# Designing a minibinder against a Juglandaceae SKP1-like protein

The target was a SKP1-like protein from Juglandaceae.

Target sequence: MADNGVNTKVEAVSEASTETIELITEDGGVFDVDKPVAMEFLILKSFYEDEDRVFDKTSIRLPNVKQLELSKVIEYCTRALEFGAKSAAAAGDKDAERMVRQEREGFEAEFVDKLSNEMLKELILAVNFLHVKEMLDFLIRSVANRIRNRSVAYVRQFFDIENDFTPQEEDQIHQENAWAFEGVDAD

Starting binder: MDILIKVLINSQFKIGEFKKMGKKKALEKLDKMYKYAKKRAGDYQLAQIVLDKQYEFLKKEIEKMQ

The predicted pose of the binder on its target:
């Protein structure tokens, strides 16, 4: 078969070991997704746990997800399942467990490092719509890491919100939660 | 609401400080901040998602005390 990429390799493995589900994004992207990966999208779970099976096909339209976001969701979920399997195989071997953990941490760091703030926010919305629990937790941790040493003004810009507190309200919150502002930003 | 999001997010990096007030008081403070932040966030879906997940995380960490 003329499969020449990582997606192509994943698709080939899927065809050899599991059936796939066709997902069609709002902007017309078409993805053949391994069933185990698709089952991480809990919004789809009703189609496979209902005894009244999805009628006559495995093609599902996703009205609130675009292809760029879905491709990244599939990438993360595919790797997360691989790391889960590696962790299970490494159980009881401290060196193997450490290696799997380090490999996953490296993947997650590189995955997030490639994301602009805008892409991170769009992924959160897509992942929330799809109900991908593990990935949503990861993305929220990633937001926390980006904000950790940043000012309130940075947070305002990240979320595209206006300051709706008075100076007095801000001072009160600051005083009651001093630890939250111990960042090292010199600005 | 920007300052409340910062407080809730940064509390995970300073969970020991949050826990120093005692389990009961920490949960009460967390609940008050969460409810206030959710009300101020209104219909802003991204903020609501972040607040919910952060609340879930912090609550679980505080409840693990003892």
């Amino acid at each position: 078969m003329a499969d020449n990429g990582v997606n192509t390799k994943v698709e080939a493995v899927s065809e050899a070991s599991t059936e796939t589900i066709e997902l069609i994004t709002e902007d017309g992207g078409v993805f053949d997704v391994d069933k185990p990966v698709a089952m991480e999208f809990l919004i789809l779970k009703s189609f496979y746990e209902d005894e009244d099976r999805v009628f006559d096909k495995t093609s599902i339209r996703l009205p609130n997800v675009k292809q760029l976001e879905l491709s990244k969701v599939i990438e993360y979920c595919t790797r997360a399942l691989e790391f889960g399997a590696k962790s299970a195989a490494a159980a009881g071997d401290k060196d193997a467990e450490r290696m799997v953990r380090q490999e996953r941490e490296g993947f997650e760091a590189e995955f997030v490092d490639k994301l602009s703030n805008e892409m991170l926010k769009e992924l959160i919305l897509a992942v929330n719509f799809l109900h991908v629990k593990e990935m949503l937790d990861f993305l929220i941790r990633s937001v926390a890491n980006r904000i950790r040493n940043r000012s309130v003004a940075y947070v305002r810009q990240f979320f595209d919100i206006e300051n709706d507190f008075t100076p007095q309200e801000e001072d009160q919150i600051h005083q009651e939660n001093a630890w939250a502002f111990e960042g090292v930003d010199a600005d | 609401m920007d300052i409340l999001i910062k407080v809730l997010i940064n509390s995970q990096f300073k969970i020991g400080e949050f826990k120093k007030m005692g389990k009961k008081k920490a949960l009460e403070k967390l609940d008050k901040m969460y409810k206030y932040a959710k009300k101020r966030a209104g219909d802003y879906q991204l903020a609501q998602i972040v607040l919910d997940k952060q609340y879930e995380f912090l609550k679980k960490e505080i409840e693990k005390m003892q």

All structures were predicted, and the effect of each change was inferred from those models rather than measured.

## The helical face and the target's C-terminal stretch

The first candidate carried p.Phe13Tyr+p.Gly22Asp+p.Lys29Thr+p.Lys53Arg, and its predicted binding was far weaker than the starting design's. On the binder's second helix, Lys29 had hydrogen-bonded to target Asn177 and the backbone of Glu176; the shorter threonine kept only the contact with Trp179. On the third helix, Arg53 preserved the salt bridge to target Asp137 but left Leu136. Binder Tyr13 had the same neighbors as phenylalanine, and position 22 stayed clear of the target. The lost hydrogen bonds were a plausible cause, though no change was isolated.

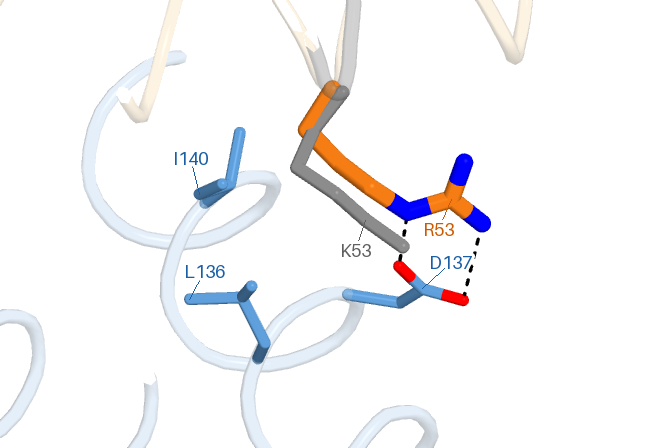
Close-up of p.Lys53Arg, with the old side chain gray, the new one orange, and target Leu136, Asp137 and Ile140 blue. Here and below, any dashes link polar atoms that lie close in one sampled model; the description keeps to bonds found in a majority of the models.

With p.Phe13Tyr+p.Glu17Arg, both on the first helix, predicted binding was about the same. Tyr13 still lay against target Ala144 and Arg148, and now hydrogen-bonded to Asn145 and the nearby backbone. Arg17 stayed beside target Trp179 and gained a salt bridge to Glu182. The extra polar contacts brought no net benefit, perhaps because they only replaced bonds to water, and the starting design remained the running best.

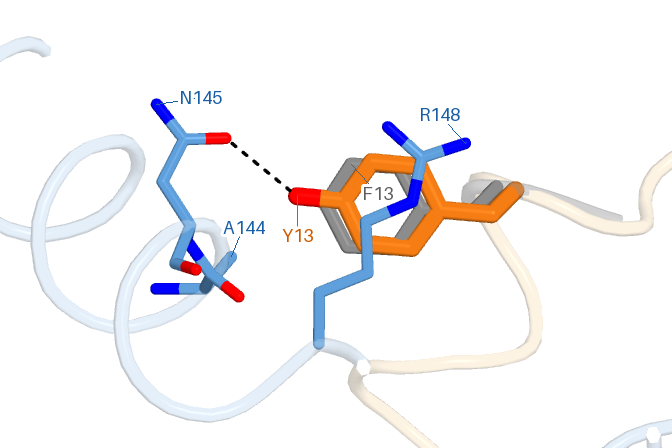
Close-up of p.Phe13Tyr with target Ala144, Asn145 and Arg148.

## Around target Arg156 and Phe159

The change p.Asp2His also left predicted binding essentially unchanged and was not kept. At the start of the first helix, Asp2 had formed a salt bridge with target Arg156 while sitting near the like-charged Glu170. Histidine gave up both the attraction and the repulsion, and added contacts with target Val155 and Asn163. These effects may have canceled.

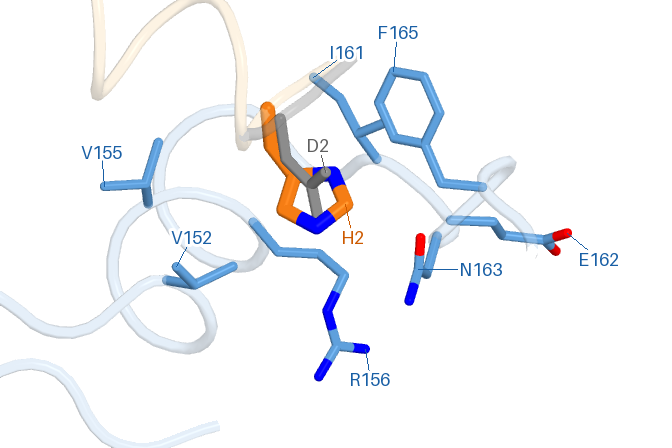
Close-up of p.Asp2His with target Val152, Val155, Arg156, Ile161 and Asn163.

Predicted binding was stronger with p.Glu17Lys+p.Tyr44His, which became the running best. Lys17 paired with target Glu182, taking over the salt bridge from binder Lys14. His44, in the loop before the third helix, reproduced tyrosine's hydrogen bond to the backbone of target Phe159 and its contacts with Phe159 and Ile161. A positive charge made sense near Glu182, but Arg17 had formed that bridge without an overall gain, so the credit could not be assigned to either change.

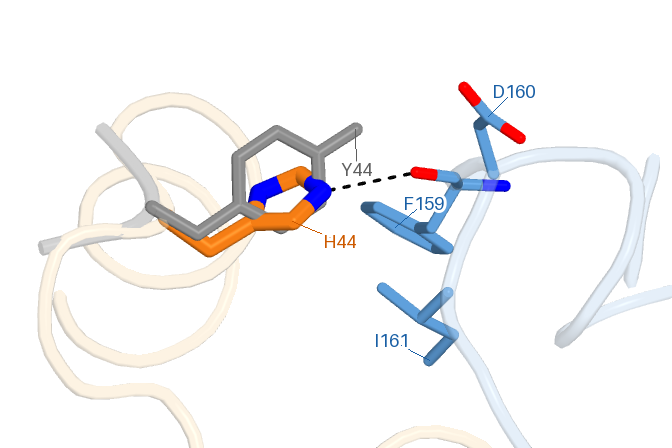
Close-up of p.Tyr44His with target Phe159, Asp160 and Ile161.

## The region from target Ala144 to Asn149

On its own, p.Phe13Ile was expected to hurt binding. The phenyl ring had spanned target Ala144 and Arg148, whereas isoleucine reached only Arg148. Since tyrosine had also covered both, this shelf seemed to suit a broad, flat ring better than a short, branched side chain.

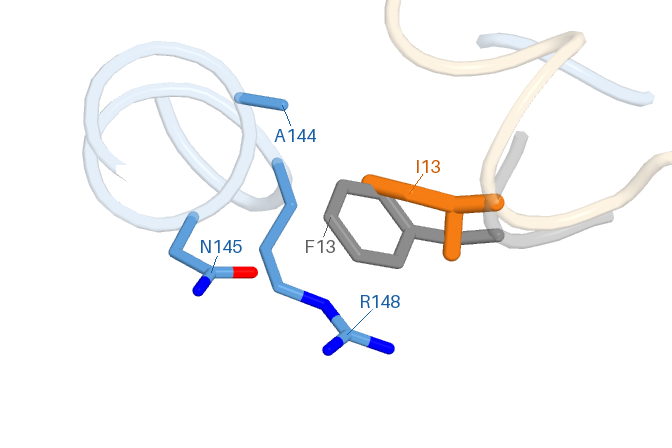
Close-up of p.Phe13Ile with target Ala144, Asn145 and Arg148.

A turn earlier on the same helix, p.Asn10Gln strengthened predicted binding and was carried forward. Asparagine had hydrogen-bonded to the backbone of target Arg148 and Ala180. Glutamine bonded instead to both the backbone and side chain of Asn149, kept touching Ala180 and reached Val184. The extra methylene probably let the amide meet this target loop in a better geometry.

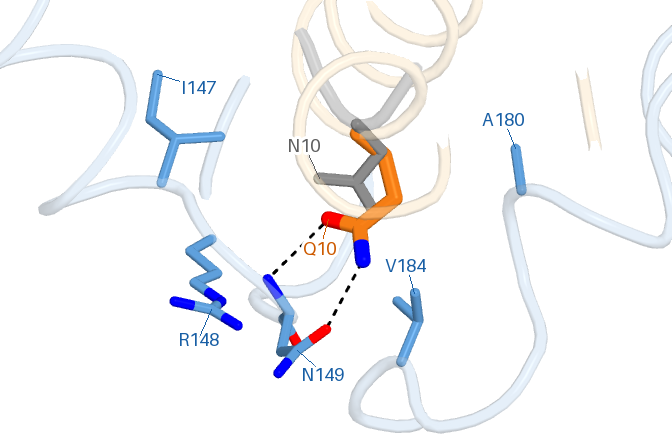
Close-up of p.Asn10Gln with target Arg148, Asn149, Ala180 and Val184.

## Target Asp137, Arg150 and Trp179

Combining p.Lys14Val+p.Met21Tyr+p.Met33Thr+p.Lys53Tyr gave weaker predicted binding than the running best. Binder Lys14 had rested on target Trp179 and hydrogen-bonded to the Glu182 backbone, and valine did neither. Binder positions 21 and 33 lost their marginal contacts with target Trp179 and Asn177, respectively. Tyr53 exchanged the salt bridge to target Asp137 for a hydrogen bond and left Leu136. Losing either lysine could have contributed.

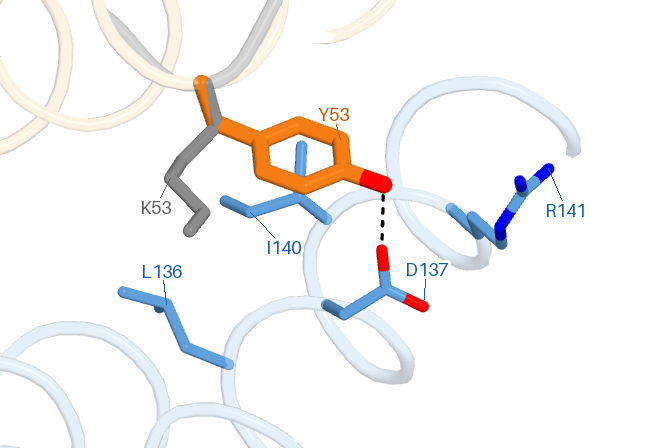
Close-up of p.Lys53Tyr with target Leu136, Asp137, Ile140 and Arg141.

The pair p.Lys6Phe+p.Ile9Val was likewise expected to hurt. In the first helix, Lys6 had laid its aliphatic stem among target Val152, Val155, Phe181 and Val184 while hydrogen-bonding to the backbone of Ile147 and Arg150. Phenylalanine kept the nonpolar contacts but could not donate those bonds, and binder Gln10 lost a bond to target Asn149. Val9 still touched target Ala144 and Ile147. This pointed to the missing amine, although the smaller valine may have shared the cost.

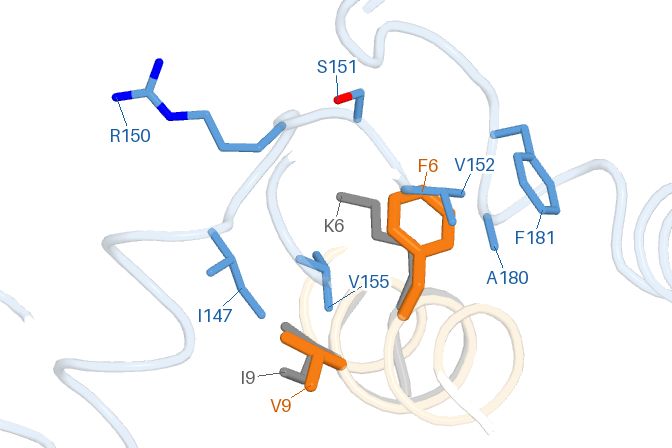
Close-up of p.Lys6Phe+p.Ile9Val with target Ile147, Arg150, Val152, Val155 and Phe181.

Predicted binding hardly moved with p.Phe18Ile, and the running best stood. Both side chains leaned on target Trp179 from the far end of the first helix, suggesting that a nonpolar surface sufficed there without an aromatic ring.

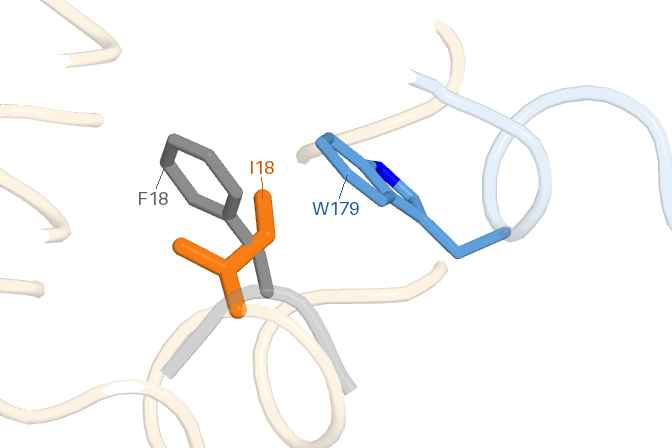
Close-up of p.Phe18Ile with target Trp179.

## The Ile124 patch and the Trp179 surface

For p.Lys14Met+p.Leu46Asp, predicted binding was far weaker. Leu46, early in the third helix, had nestled against target Lys121, Ile124 and Phe159; aspartate held none of these contacts. Met14 lost the hydrogen bond to the target's Glu182 backbone and only grazed Trp179. The binder also shifted, pulling its Met1 away from target Ile161 and Asp164. The cost of burying a carboxylate in a largely hydrophobic patch was the likeliest explanation, though it was not separated from the loss of Lys14.

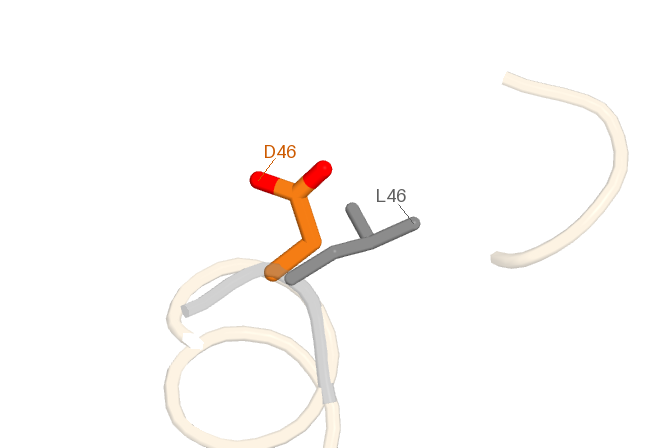
Close-up of p.Leu46Asp, with the earlier binder laid onto the new pose and no target residue near enough to draw.

Even the small change p.Ser11Gly weakened predicted binding. Serine had sat against target Trp179, which glycine scarcely reached, and binder Lys6 and Gln10 both lost touch with target Val184. Glycine's flexibility may also have loosened the middle of the first helix.

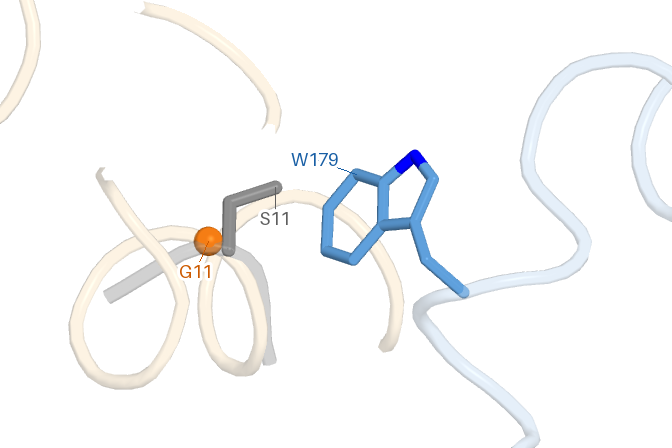
Close-up of p.Ser11Gly with target Trp179.

## Around target Asn177 and Phe165

The combination p.Val7Ala+p.Met21Tyr+p.Met33Tyr+p.Lys53Arg was expected to hurt binding. Shortening binder Val7 kept its contact with target Phe181 but removed the one with Asn177, which binder Tyr33 now met. Tyr21, like methionine, only brushed target Trp179. Arg53 retained lysine's contacts but brought its charge close to target Lys133. That repulsion or the lost bulk at position 7 might have been responsible.

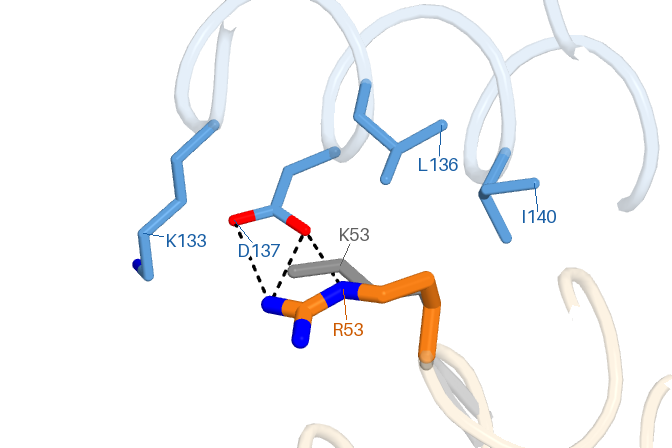
Close-up of p.Lys53Arg with target Lys133, Leu136, Asp137 and Ile140.

No clear difference in predicted binding followed p.Asp2Ala+p.Val7Leu+p.Tyr36Glu+p.His44Lys, so none was retained. Ala2 shed both the salt bridge to target Arg156 and the repulsion from Glu170, while Leu7 met target Asn177 and Phe181 as valine had. On the second helix, Glu36 abandoned tyrosine's contact with target Phe165. Lys44 left target Phe159 and Ile161 and hydrogen-bonded to the Asp160 backbone instead. Gains and losses could have masked each other.

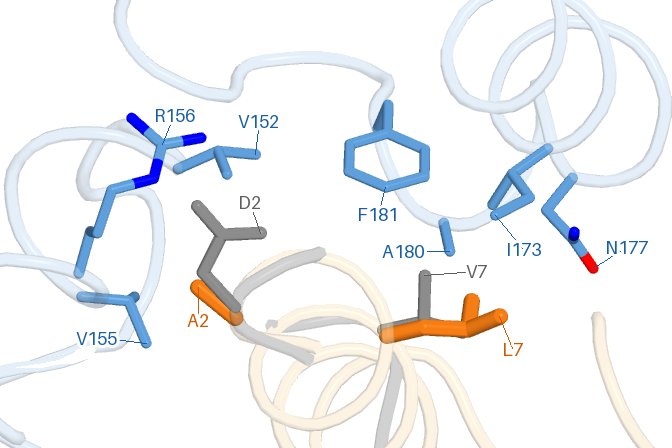
Close-up of p.Asp2Ala+p.Val7Leu with target Val152, Val155, Arg156, Asn177 and Phe181.

Introducing p.Leu4Asp made predicted binding weaker. Near the binder's N-terminus, leucine had covered target Phe165 and Ile173, but aspartate touched only Phe165. Binder Ile5 and Lys6 also lost contact with target Val155 and Val152, respectively. A short, charged side chain was presumably a poor match for this greasy surface.

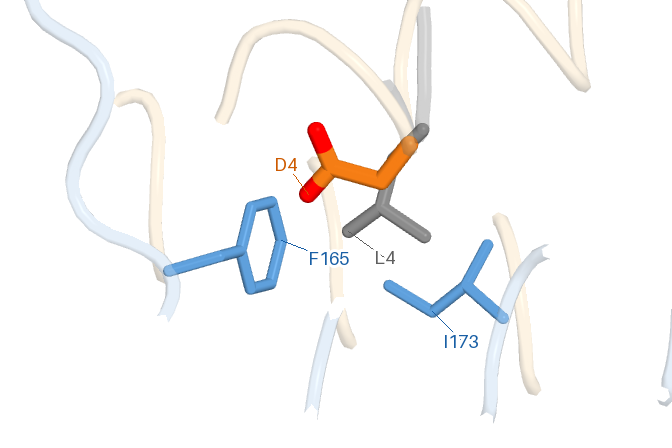
Close-up of p.Leu4Asp with target Phe165 and Ile173.

The set p.Asp2Ala+p.Val7Leu+p.Gln12Tyr+p.Gln45Glu was expected to help, and it became the running best. Ala2 lay against target Val155 and Arg156 and made a backbone hydrogen bond to Asp164, while Leu7 kept valine's partners. Tyr12 lost glutamine's faint contact with target Ala144, and Glu45 stayed on target Leu125. Elsewhere, binder Phe57 settled against target Asp137 and Ile140, and binder Phe13 reached Asn145.

Ala2 and Leu7 had given no net gain alongside Glu36 and Lys44. Keeping Tyr36 and His44 may have let a benefit show, or Tyr12 and Glu45 may have acted indirectly; the contacts did not settle it.

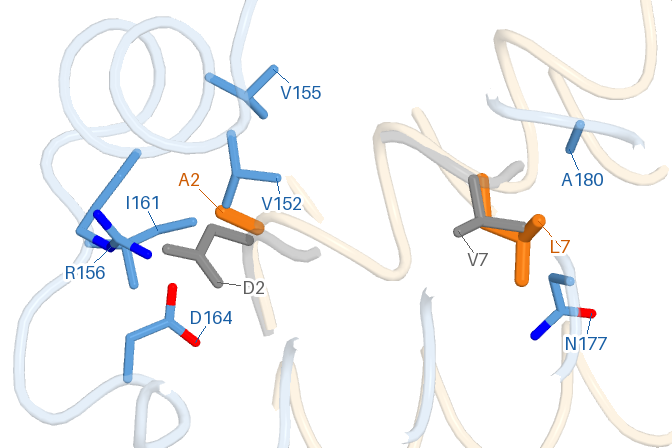
Close-up of p.Asp2Ala+p.Val7Leu with target Val155, Arg156, Asp164 and Asn177.

## What the target wants from a binder

That candidate was the best overall, with a confidently modeled interface and far stronger predicted binding than the start. It carried p.Asp2Ala+p.Val7Leu+p.Asn10Gln+p.Gln12Tyr+p.Glu17Lys+p.Tyr44His+p.Gln45Glu.

Final binder: MAILIKLLIQSYFKIGKFKKMGKKKALEKLDKMYKYAKKRAGDHELAQIVLDKQYEFLKKEIEKMQ

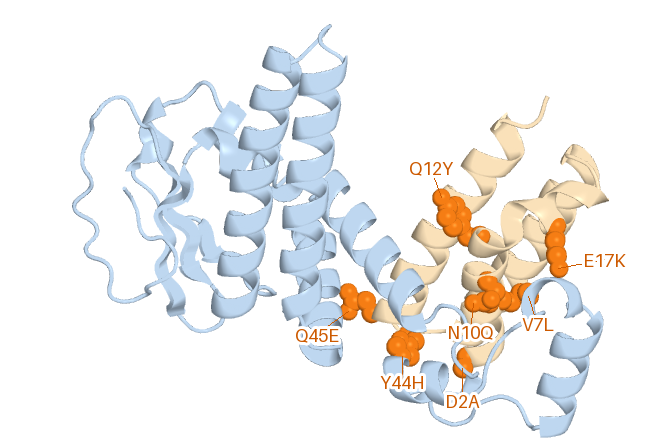
The final complex, with the target pale blue, the binder pale orange and the side chains that differ from the start as orange spheres.

The predictions favored a first helix that combined nonpolar packing with well-placed hydrogen bonds. Single changes supported binder Leu4 against target Phe165 and Ile173, Gln10 reaching Asn149, serine over glycine at 11 beside Trp179, and an aromatic ring at 13 across Ala144 and Arg148. Binder Ile3 and Ile5 added hydrophobic contacts but were never varied. Position 18 accepted either nonpolar residue tried, and position 2 did not need its acid.

Evidence from combined changes was less certain. It favored binder Leu46 in the patch formed by target Ile124 and Phe159, and His44 on Phe159. It also favored lysines at binder positions 6, 14 and 29 as hydrogen-bond donors to the target's Arg150 backbone, Glu182 backbone and Asn177, respectively, and at 17 and 53 opposite target Glu182 and Asp137.

The models argued against placing acids on the hydrophobic patches, putting glycine in the middle of the first helix, and trading lysines that bonded to the target for side chains unable to make the same bonds.